Tuning a helical minibinder against an SRPBCC family protein

The starting design is a helical minibinder of 92 residues, set against a helix and an adjoining loop of an SRPBCC family protein from Adhaeribacter. Every structure and binding outcome here is a computed prediction, and none has been measured.

Target sequence: MKNHDVFDLTATIEIAKNPEIVFKYLADYTNDCKWRQEINRVEINIGTVAPGSLIIEDSFLSRRVPHYISKLQCQEFWENHRIVSETIQENLFWAKNTRVVEPLPNKAIKVTYQLQFDQSIVKHGLGFQLPKILVKFYTLVTMKKYLRVLRKNLEI

Starting binder: MSEEERAAKLAERLKRVWPKVLEYVERFERGETLSDEEYEELGLVALGFIQVMQNAELSLEEKREALFDMFGLTEEDREVVDRLVEEALEEQ

A model of the two together, with the target as the first chain:
């Protein structure tokens, strides 16, 4: 049965940049290593991400698991607005990545970054189960850090 | 700053953060947004907990004592620490 404990965490940031430029940067998942520090590299089976695209992430989870290979498929792609990628069934642990770009009144844009993932990914990386409240805080801090680097990269 | 000096500063900060942990958790669970600094302090607690629990050379009892020493805990904190350690060790 599907009785898995999952985390569902969201962080946002405002970026002073054209929404089409921000979305294009986010839609090219090969940029992820430039703002998500744990990403070693990303491959996409077709040029740019589109519905059905396969995204292969190689990420550093920990010294114990320096190369975690995650295979996601693009589930939703709404130009200049929203991208959703979800792990394929063959992937070791379930995860879902959602990226939303929304214009704001003052020419800025809001990026929303949502991560949903199986608790088991944490145990796999650490070798033990980290208490849920600590997973939430550590992950939120990490996500906010990623978004600050994303903004720095885009507001050059 | 040497590695030893950085570790000492981290340990000193963790002892100041721990008394605030329950308040931060309660506010977060009520739906309040914590400040960036408050999130970072809780992240440090998570990091400290990870460092102790990943030490394969420590028994369960030694891990409890290491957490006690690392965060400057008192007996009033024992129930919280026991719960966190139990959650980390049990498979669910």
């Amino acid at each position: 049965m599907k009785n898995h404990d999952v985390f569902d965490l969201t962080a946002t940031i405002e970026i002073a940049k054209n929404p089409e430029i921000v979305f294009k940067y986010l839609a090219d998942y090969t940029n992820d290593c430039k703002w998500r520090q744990e990403i070693n590299r990303v491959e996409i089976n077709i040029g740019t991400v589109a519905p059905g695209s396969l995204i292969i992430e190689d990420s550093f989870l920990s010294r114990r698991v320096p190369h975690y290979i995650s295979k996601l498929q693009c589930q939703e792609f709404w130009e200049n607005h929203r991208i959703v990628s979800e792990t394929i069934q063959e992937n070791l642990f379930w995860a879902k990545n959602t990226r939303v770009v929304e214009p704001l009144p003052n020419k800025a844009i809001k990026v929303t970054y949502q991560l949903q993932f199986d608790q088991s990914i944490v145990k796999h990386g650490l070798g033990f189960q980290l208490p849920k409240i600590l997973v939430k805080f550590y992950t939120l801090v990490t996500m906010k850090k990623y978004l600050r680097v994303l903004r720095k990269n885009l507001e050059i | 700053m040497s590695e030893e000096e950085r570790a000492a500063k981290l340990a000193e900060r963790l002892k100041r953060v721990w008394p605030k942990v329950l308040e931060y958790v309660e506010r977060f669970e009520r739906g309040e947004t914590l400040s960036d600094e408050e999130y970072e302090e809780l992240g440090l607690v998570a990091l400290g907990f990870i460092q102790v629990m990943q030490n394969a050379e420590l028994s369960l009892e030694e891990k409890r004592e290491a957490l006690f020493d690392m965060f400057g805990l008192t007996e009033e904190d024992r129930e919280v620490v026991d719960r966190l350690v139990e959650e980390a060790l049990e498979e669910q």

The binder's second helix runs across a largely hydrophobic patch. Its Y39 rests on target L140 and K144, L42 on target F137, and A46 on target L134 and Y138, while F49, I50, M53 and Q54 cover the target's stretch from L126 to L134. From the first helix, V25 and F28 close around target F137. From the fourth, L84, E87 and A88 gather at target P131, and E91 in the tail pairs with target K123.

Consider E87Q, which replaces a glutamate that lies against target P131 and hydrogen bonds to the backbone of target K132. Relative to the starting design, our first incumbent, predicted affinity is lowered. The candidate has no reliable placement on the target. Glutamine is nearly the same size, so the charged carboxylate may be the better partner for a backbone amide near the start of a helix.

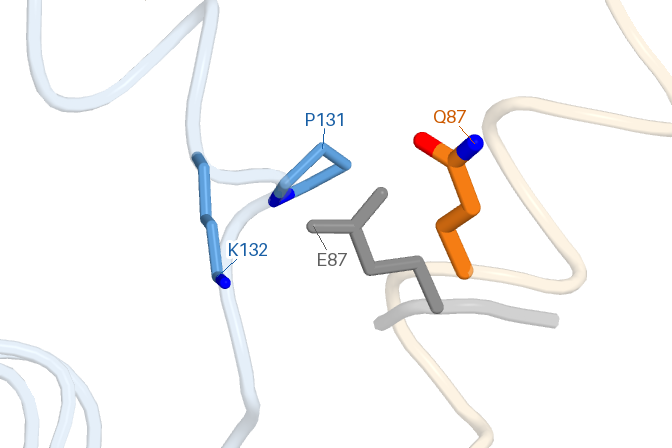
E87Q beside target P131 and K132, with the old side chain gray, the new one orange and target residues blue. These views use one predicted model apiece and draw its polar contacts as dashes; the text goes by what most predictions agree on, which may be fewer bonds.

The next candidate combines F28M, E40L, L42F and E87F. F28 and L42 share target F137, F28 also meets target L140, E40 grazes target V141 and R148, and E87 holds its backbone hydrogen bond. When these changes are applied, modelled contact with the target weakens. No dependable pose emerges. Phenylalanine cannot make the hydrogen bond at 87, but any of the changes could be responsible.

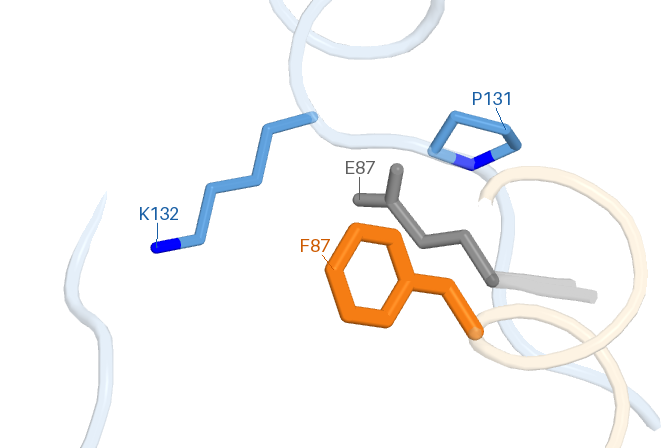
E87F, with target P131 and K132.

A46Y and A88E enlarge two alanines. A46 faces target L134 and Y138, while A88 touches target P131 and shares a main-chain hydrogen bond with target Q129. The pair is likely a setback, and the starting design stays. The binding geometry becomes uncertain, plausibly because one or both sites lack room for much more than a methyl group.

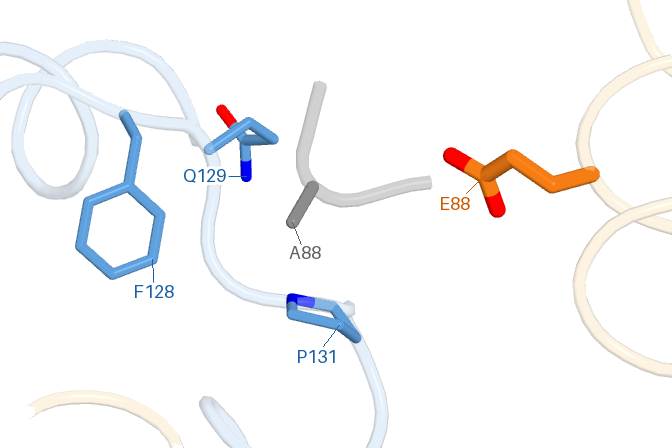
A88E laid onto the earlier design's pose, with target F128, Q129 and P131.

Q54S comes with E91R. Q54 hydrogen bonds to the backbone of target L126 and leans on target F128, and E91 makes the salt bridge to target K123. For this variant, the predicted strength of binding grows, and it becomes the incumbent. Yet S54 only brushes target F128, and R91 hardly reaches target K123. The lost polar contacts seem dispensable, though nothing in the new contacts explains the gain or says which change supplies it.

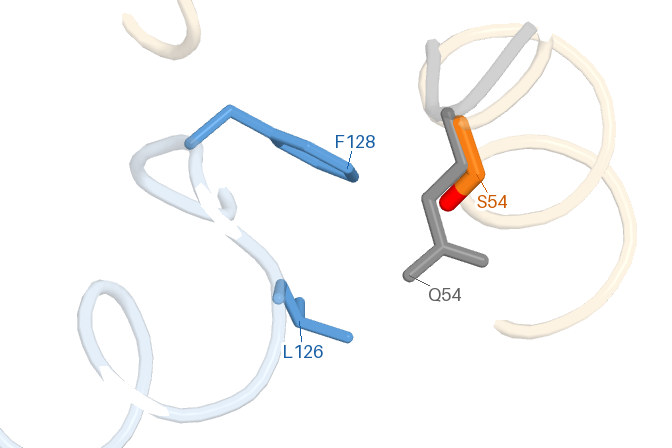
Q54S, with target L126 and F128.

E79R reverses a charge on the fourth helix, at a position with no lasting target contact. With it, the binder is expected to bind less avidly, and the change is dropped. The candidate cannot be placed with confidence. A disturbance of the binder's own electrostatics is possible, but the contacts offer no explanation.

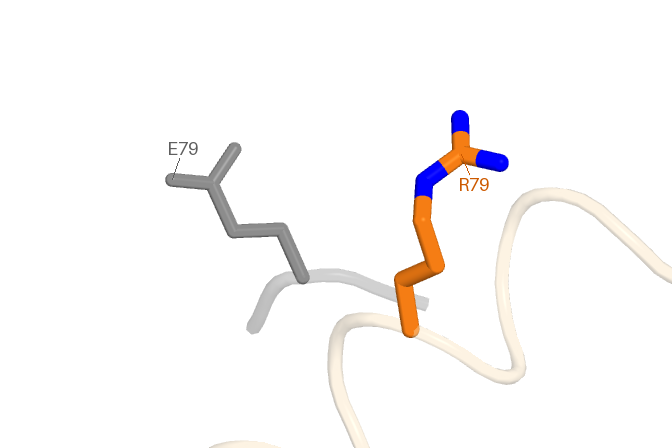
E79R, with no target residue near enough to draw.

Consider L22K, which puts a charge in place of a first-helix leucine that does not engage the target. Relative to the incumbent, computed affinity is raised, and K22 is carried forward. The lysine makes no steady contact either, so its effect is presumably indirect.

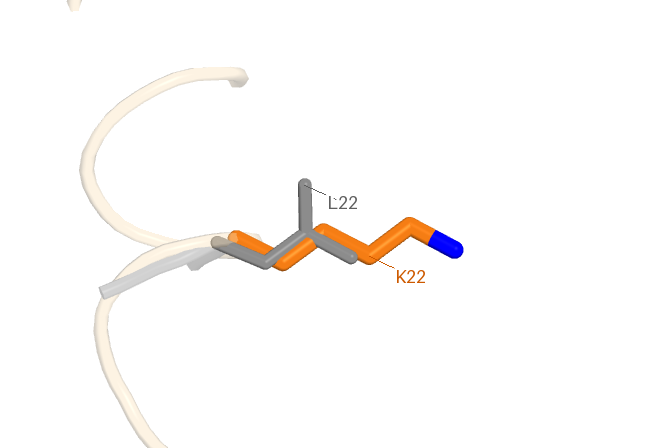
L22K, with no target residue in drawing range.

I50K alters the second helix where isoleucine nestles against target L126 and L130. When it is applied, predicted binding weakens sharply, so I50 stays. The lysine still reaches target L126 but loses L130. Its methylenes can imitate some of the packing, but a flexible chain ending in a charge is probably a poor substitute for a branched hydrocarbon among these leucines.

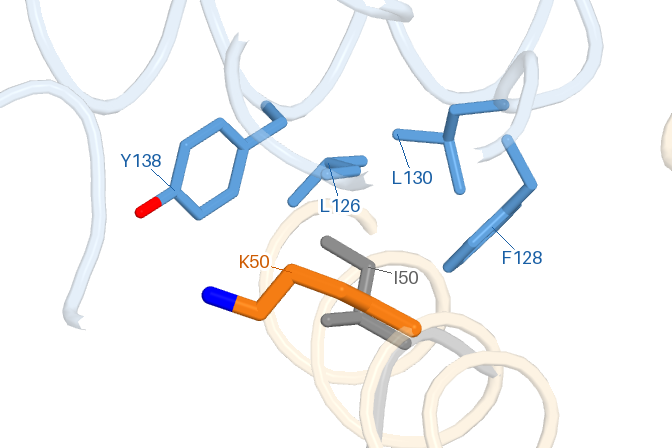
I50K among target L126, F128, L130 and Y138.

E29D, D36W, S54D and E87R arrive together. In the incumbent, D36 forms a salt bridge with target K144, E87 sits on target P131, and E29 and S54 skim target I133 and F128 respectively. The set is likely a large setback and is discarded. Without a trustworthy pose the cause stays open. Tryptophan cannot keep the salt bridge, aspartate brings charge toward a phenyl ring, and arginine reverses the charge at 87.

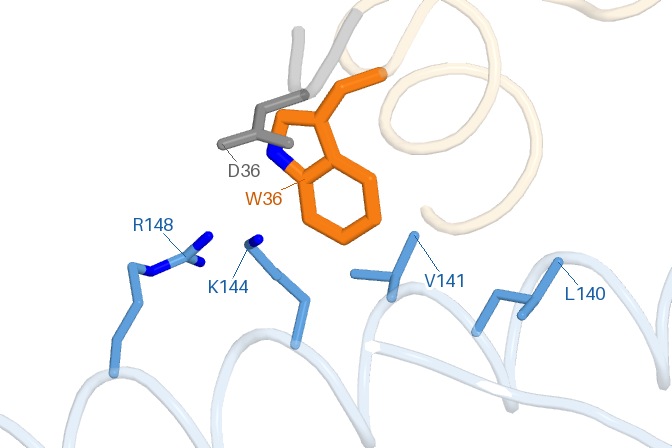
D36W, with target L140, V141, K144 and R148.

L84E puts an acid where a fourth-helix leucine lies against target P131. For this variant, the computed strength of binding shrinks greatly, and the incumbent stands. E84 still touches the proline, and binder R91 gains a backbone hydrogen bond to target K123, but binder E87 comes off the proline. That nonpolar ring probably favors leucine, and a new carboxylate one turn from E87 may also repel it.

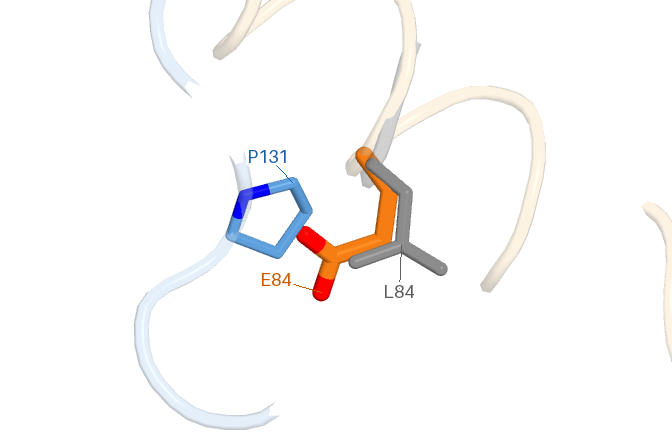
L84E next to target P131.

V25Y enlarges a first-helix valine that fits against target I133 and F137. With tyrosine there, the binder is predicted to bind far less avidly, and valine is retained. The ring touches the same target residues, so the partners alone do not account for the loss. A reasonable inference is that the site suits a compact side chain and accommodates the bulky, hydroxyl-bearing ring badly.

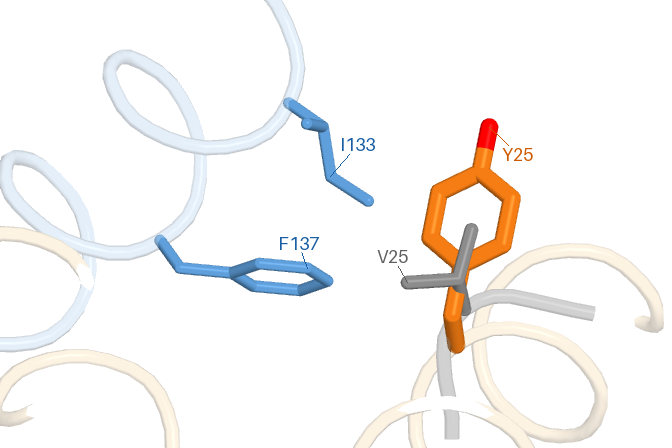
V25Y, with target I133 and F137.

Consider A7I, L73A, E75P and Q92N, spread over the first helix, a loop, the fourth helix and the C terminus. None of the old residues keeps in touch with the target. Predicted affinity is raised, and all four changes pass into the incumbent. The only new contact is a glancing one between N92 and target Q119, which explains little. Proline might settle the beginning of the fourth helix, but its contribution cannot be separated from the others.

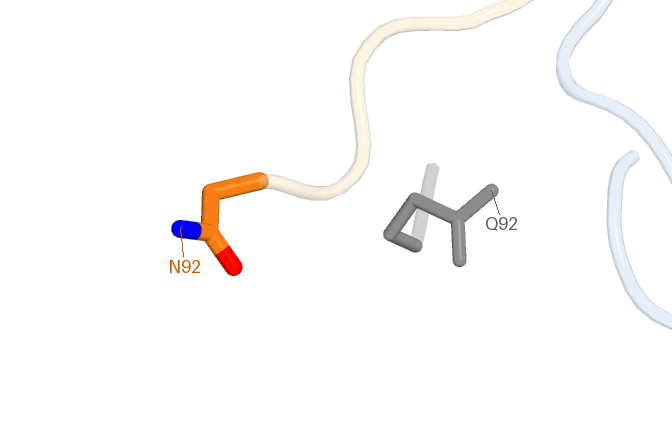
Q92N, with the old binder laid onto the new pose and no target residue close enough to draw.

V17I adds a carbon in the first helix and A56E adds a charge in a loop, both at positions without stable target contacts. When they are applied, modelled binding should persist about unchanged, and neither is adopted. The new side chains also stay clear of the target, consistent with tolerant positions outside the interface.

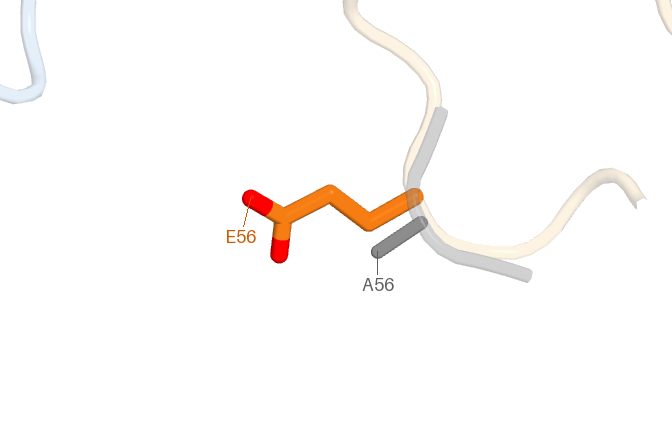
A56E, with no target residue near enough to show.

T33P changes the loop leading into the second helix, and E41Y changes that helix itself. Neither old residue has a steady partner on the target. The pair is likely an improvement and is kept. P33 and Y41 find no partner either, but elsewhere binder E3 gains a salt bridge with target R63. A stiffer loop or altered helix packing could adjust how the binder sits, though neither change is tested alone.

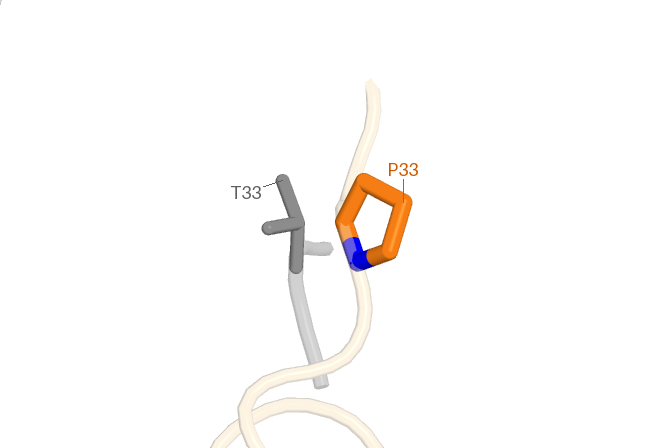
T33P, with no target residue within drawing distance.

A46I and S54Y add bulk along the second helix, where A46 meets target L134 and Y138 and S54 lightly touches target F128. For this variant, the expected strength of binding shrinks severely, and it is set aside. No convincing pose remains. As with the earlier tyrosine at 46, crowding is a natural suspect, but each enlargement of that alanine comes with another change.

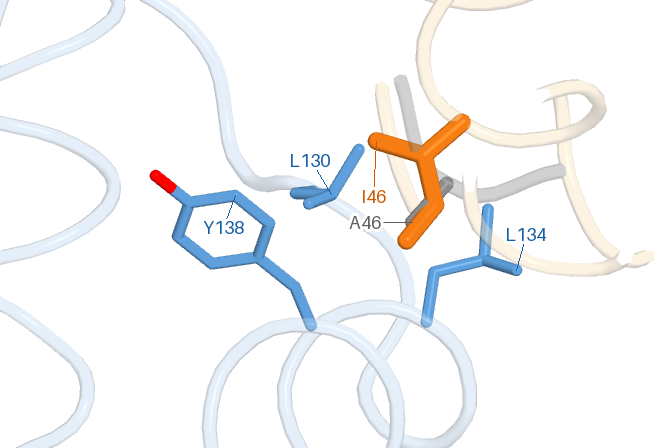
A46I, with target L130, L134 and Y138.

Another candidate carries F28Y, L42F, Q51E and E87R. Here F28 spans target I133, K136, F137 and L140, L42 touches target F137, and Q51 has no regular partner. E87 lies on target P131 and bonds to the backbone of target K132. With these changes, the binder is predicted to bind much less avidly, and none survives.

Y28 keeps only target K136 and F137, F42 stays on F137, and E51 remains unengaged. R87 keeps the proline but loses the hydrogen bond. Nearby, binder V25 leaves target F137, binder Y39 trades target K144 for F137, and binder L47 picks up target Y138. Both the rearranged packing and the missing hydrogen bond could contribute.

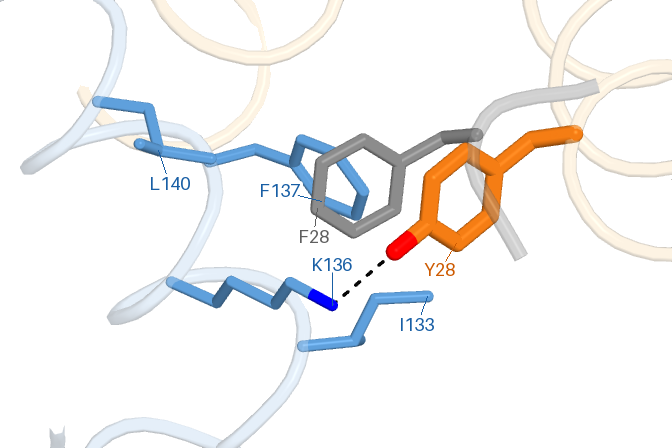
F28Y, with target I133, K136, F137 and L140.

Consider Y39D, L42R, F49M and E87K. Y39 lies along target K144, L42 meets target F137, F49 covers target L130, P131 and L134, and E87 engages target P131 and the K132 backbone. Relative to the incumbent, predicted affinity is greatly lowered, so the set is rejected. The candidate has no well-defined pose. Putting charges at packing positions while removing aromatic rings and a hydrogen bond acceptor probably strips too much from the interface.

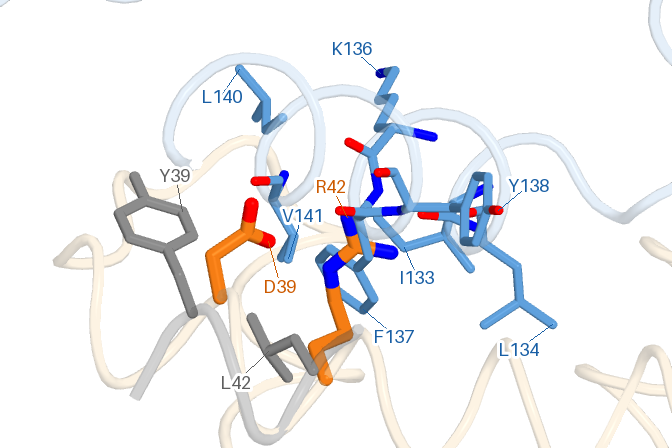
Y39D and L42R laid onto the earlier design's pose, with target residues including L134, F137, Y138 and L140.

N55S shortens a loop residue just past the second helix, one with no persistent target contact. When it is applied, modelled binding should strengthen, and the candidate becomes the incumbent. Serine makes no steady contact, and the salt bridge from binder E3 to target R63 disappears, so that pairing appears unnecessary. The gain may reflect loop geometry, but the contacts do not explain it.

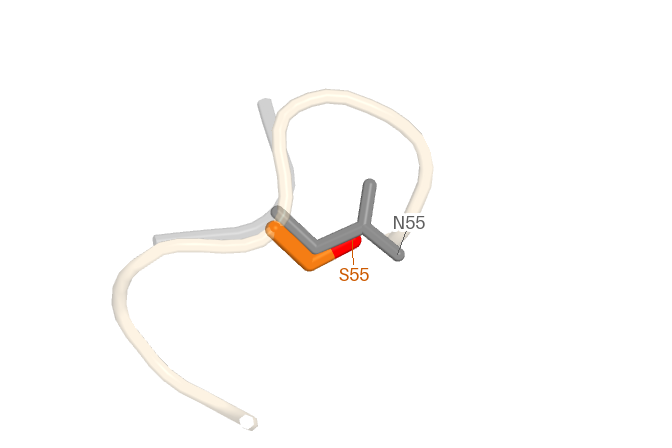
N55S, with no target residue close enough to appear.

This last incumbent is the best design, predicted to bind far better than the start and with a confidently modelled interface. It carries A7I, L22K, T33P, E41Y, Q54S, N55S, L73A, E75P, E91R and Q92N.

Final binder: MSEEERIAKLAERLKRVWPKVKEYVERFERGEPLSDEEYEYLGLVALGFIQVMSSAELSLEEKREALFDMFGATPEDREVVDRLVEEALERN

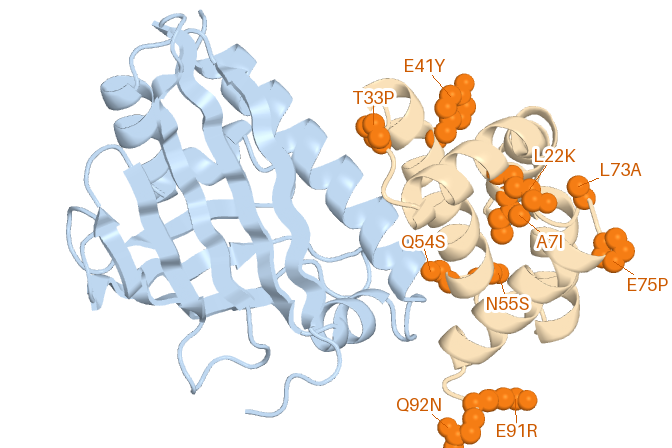
The whole final complex, with the target pale blue, the binder pale orange and side chains that differ from the start as orange spheres.

The predictions favor a binder that covers the target's hydrophobic stretch from L126 to L140 with closely fitted nonpolar side chains. Single changes give the clearest evidence for compact V25 at target F137, branched I50 among target L126, L130 and Y138, and uncharged L84 on target P131. They also favor a carboxylate at binder 87, facing the backbone of target K132. Grouped changes suggest, less firmly, keeping phenylalanine at binder 28 and 49, tyrosine at 39, leucine at 42 and a small residue at 46. In the final model, binder M53 covers target F128, D36 pairs with target K144 and R148, and E40 also pairs with R148, though none of these is tested alone.

The things to avoid are charge within the hydrophobic patch, extra bulk where the fit is already close, and loss of the acid at 87. The predicted gains come from the binder's rim, loops and positions away from the target, mostly for reasons the contacts leave unexplained, and all of them leave the central nonpolar residues in place.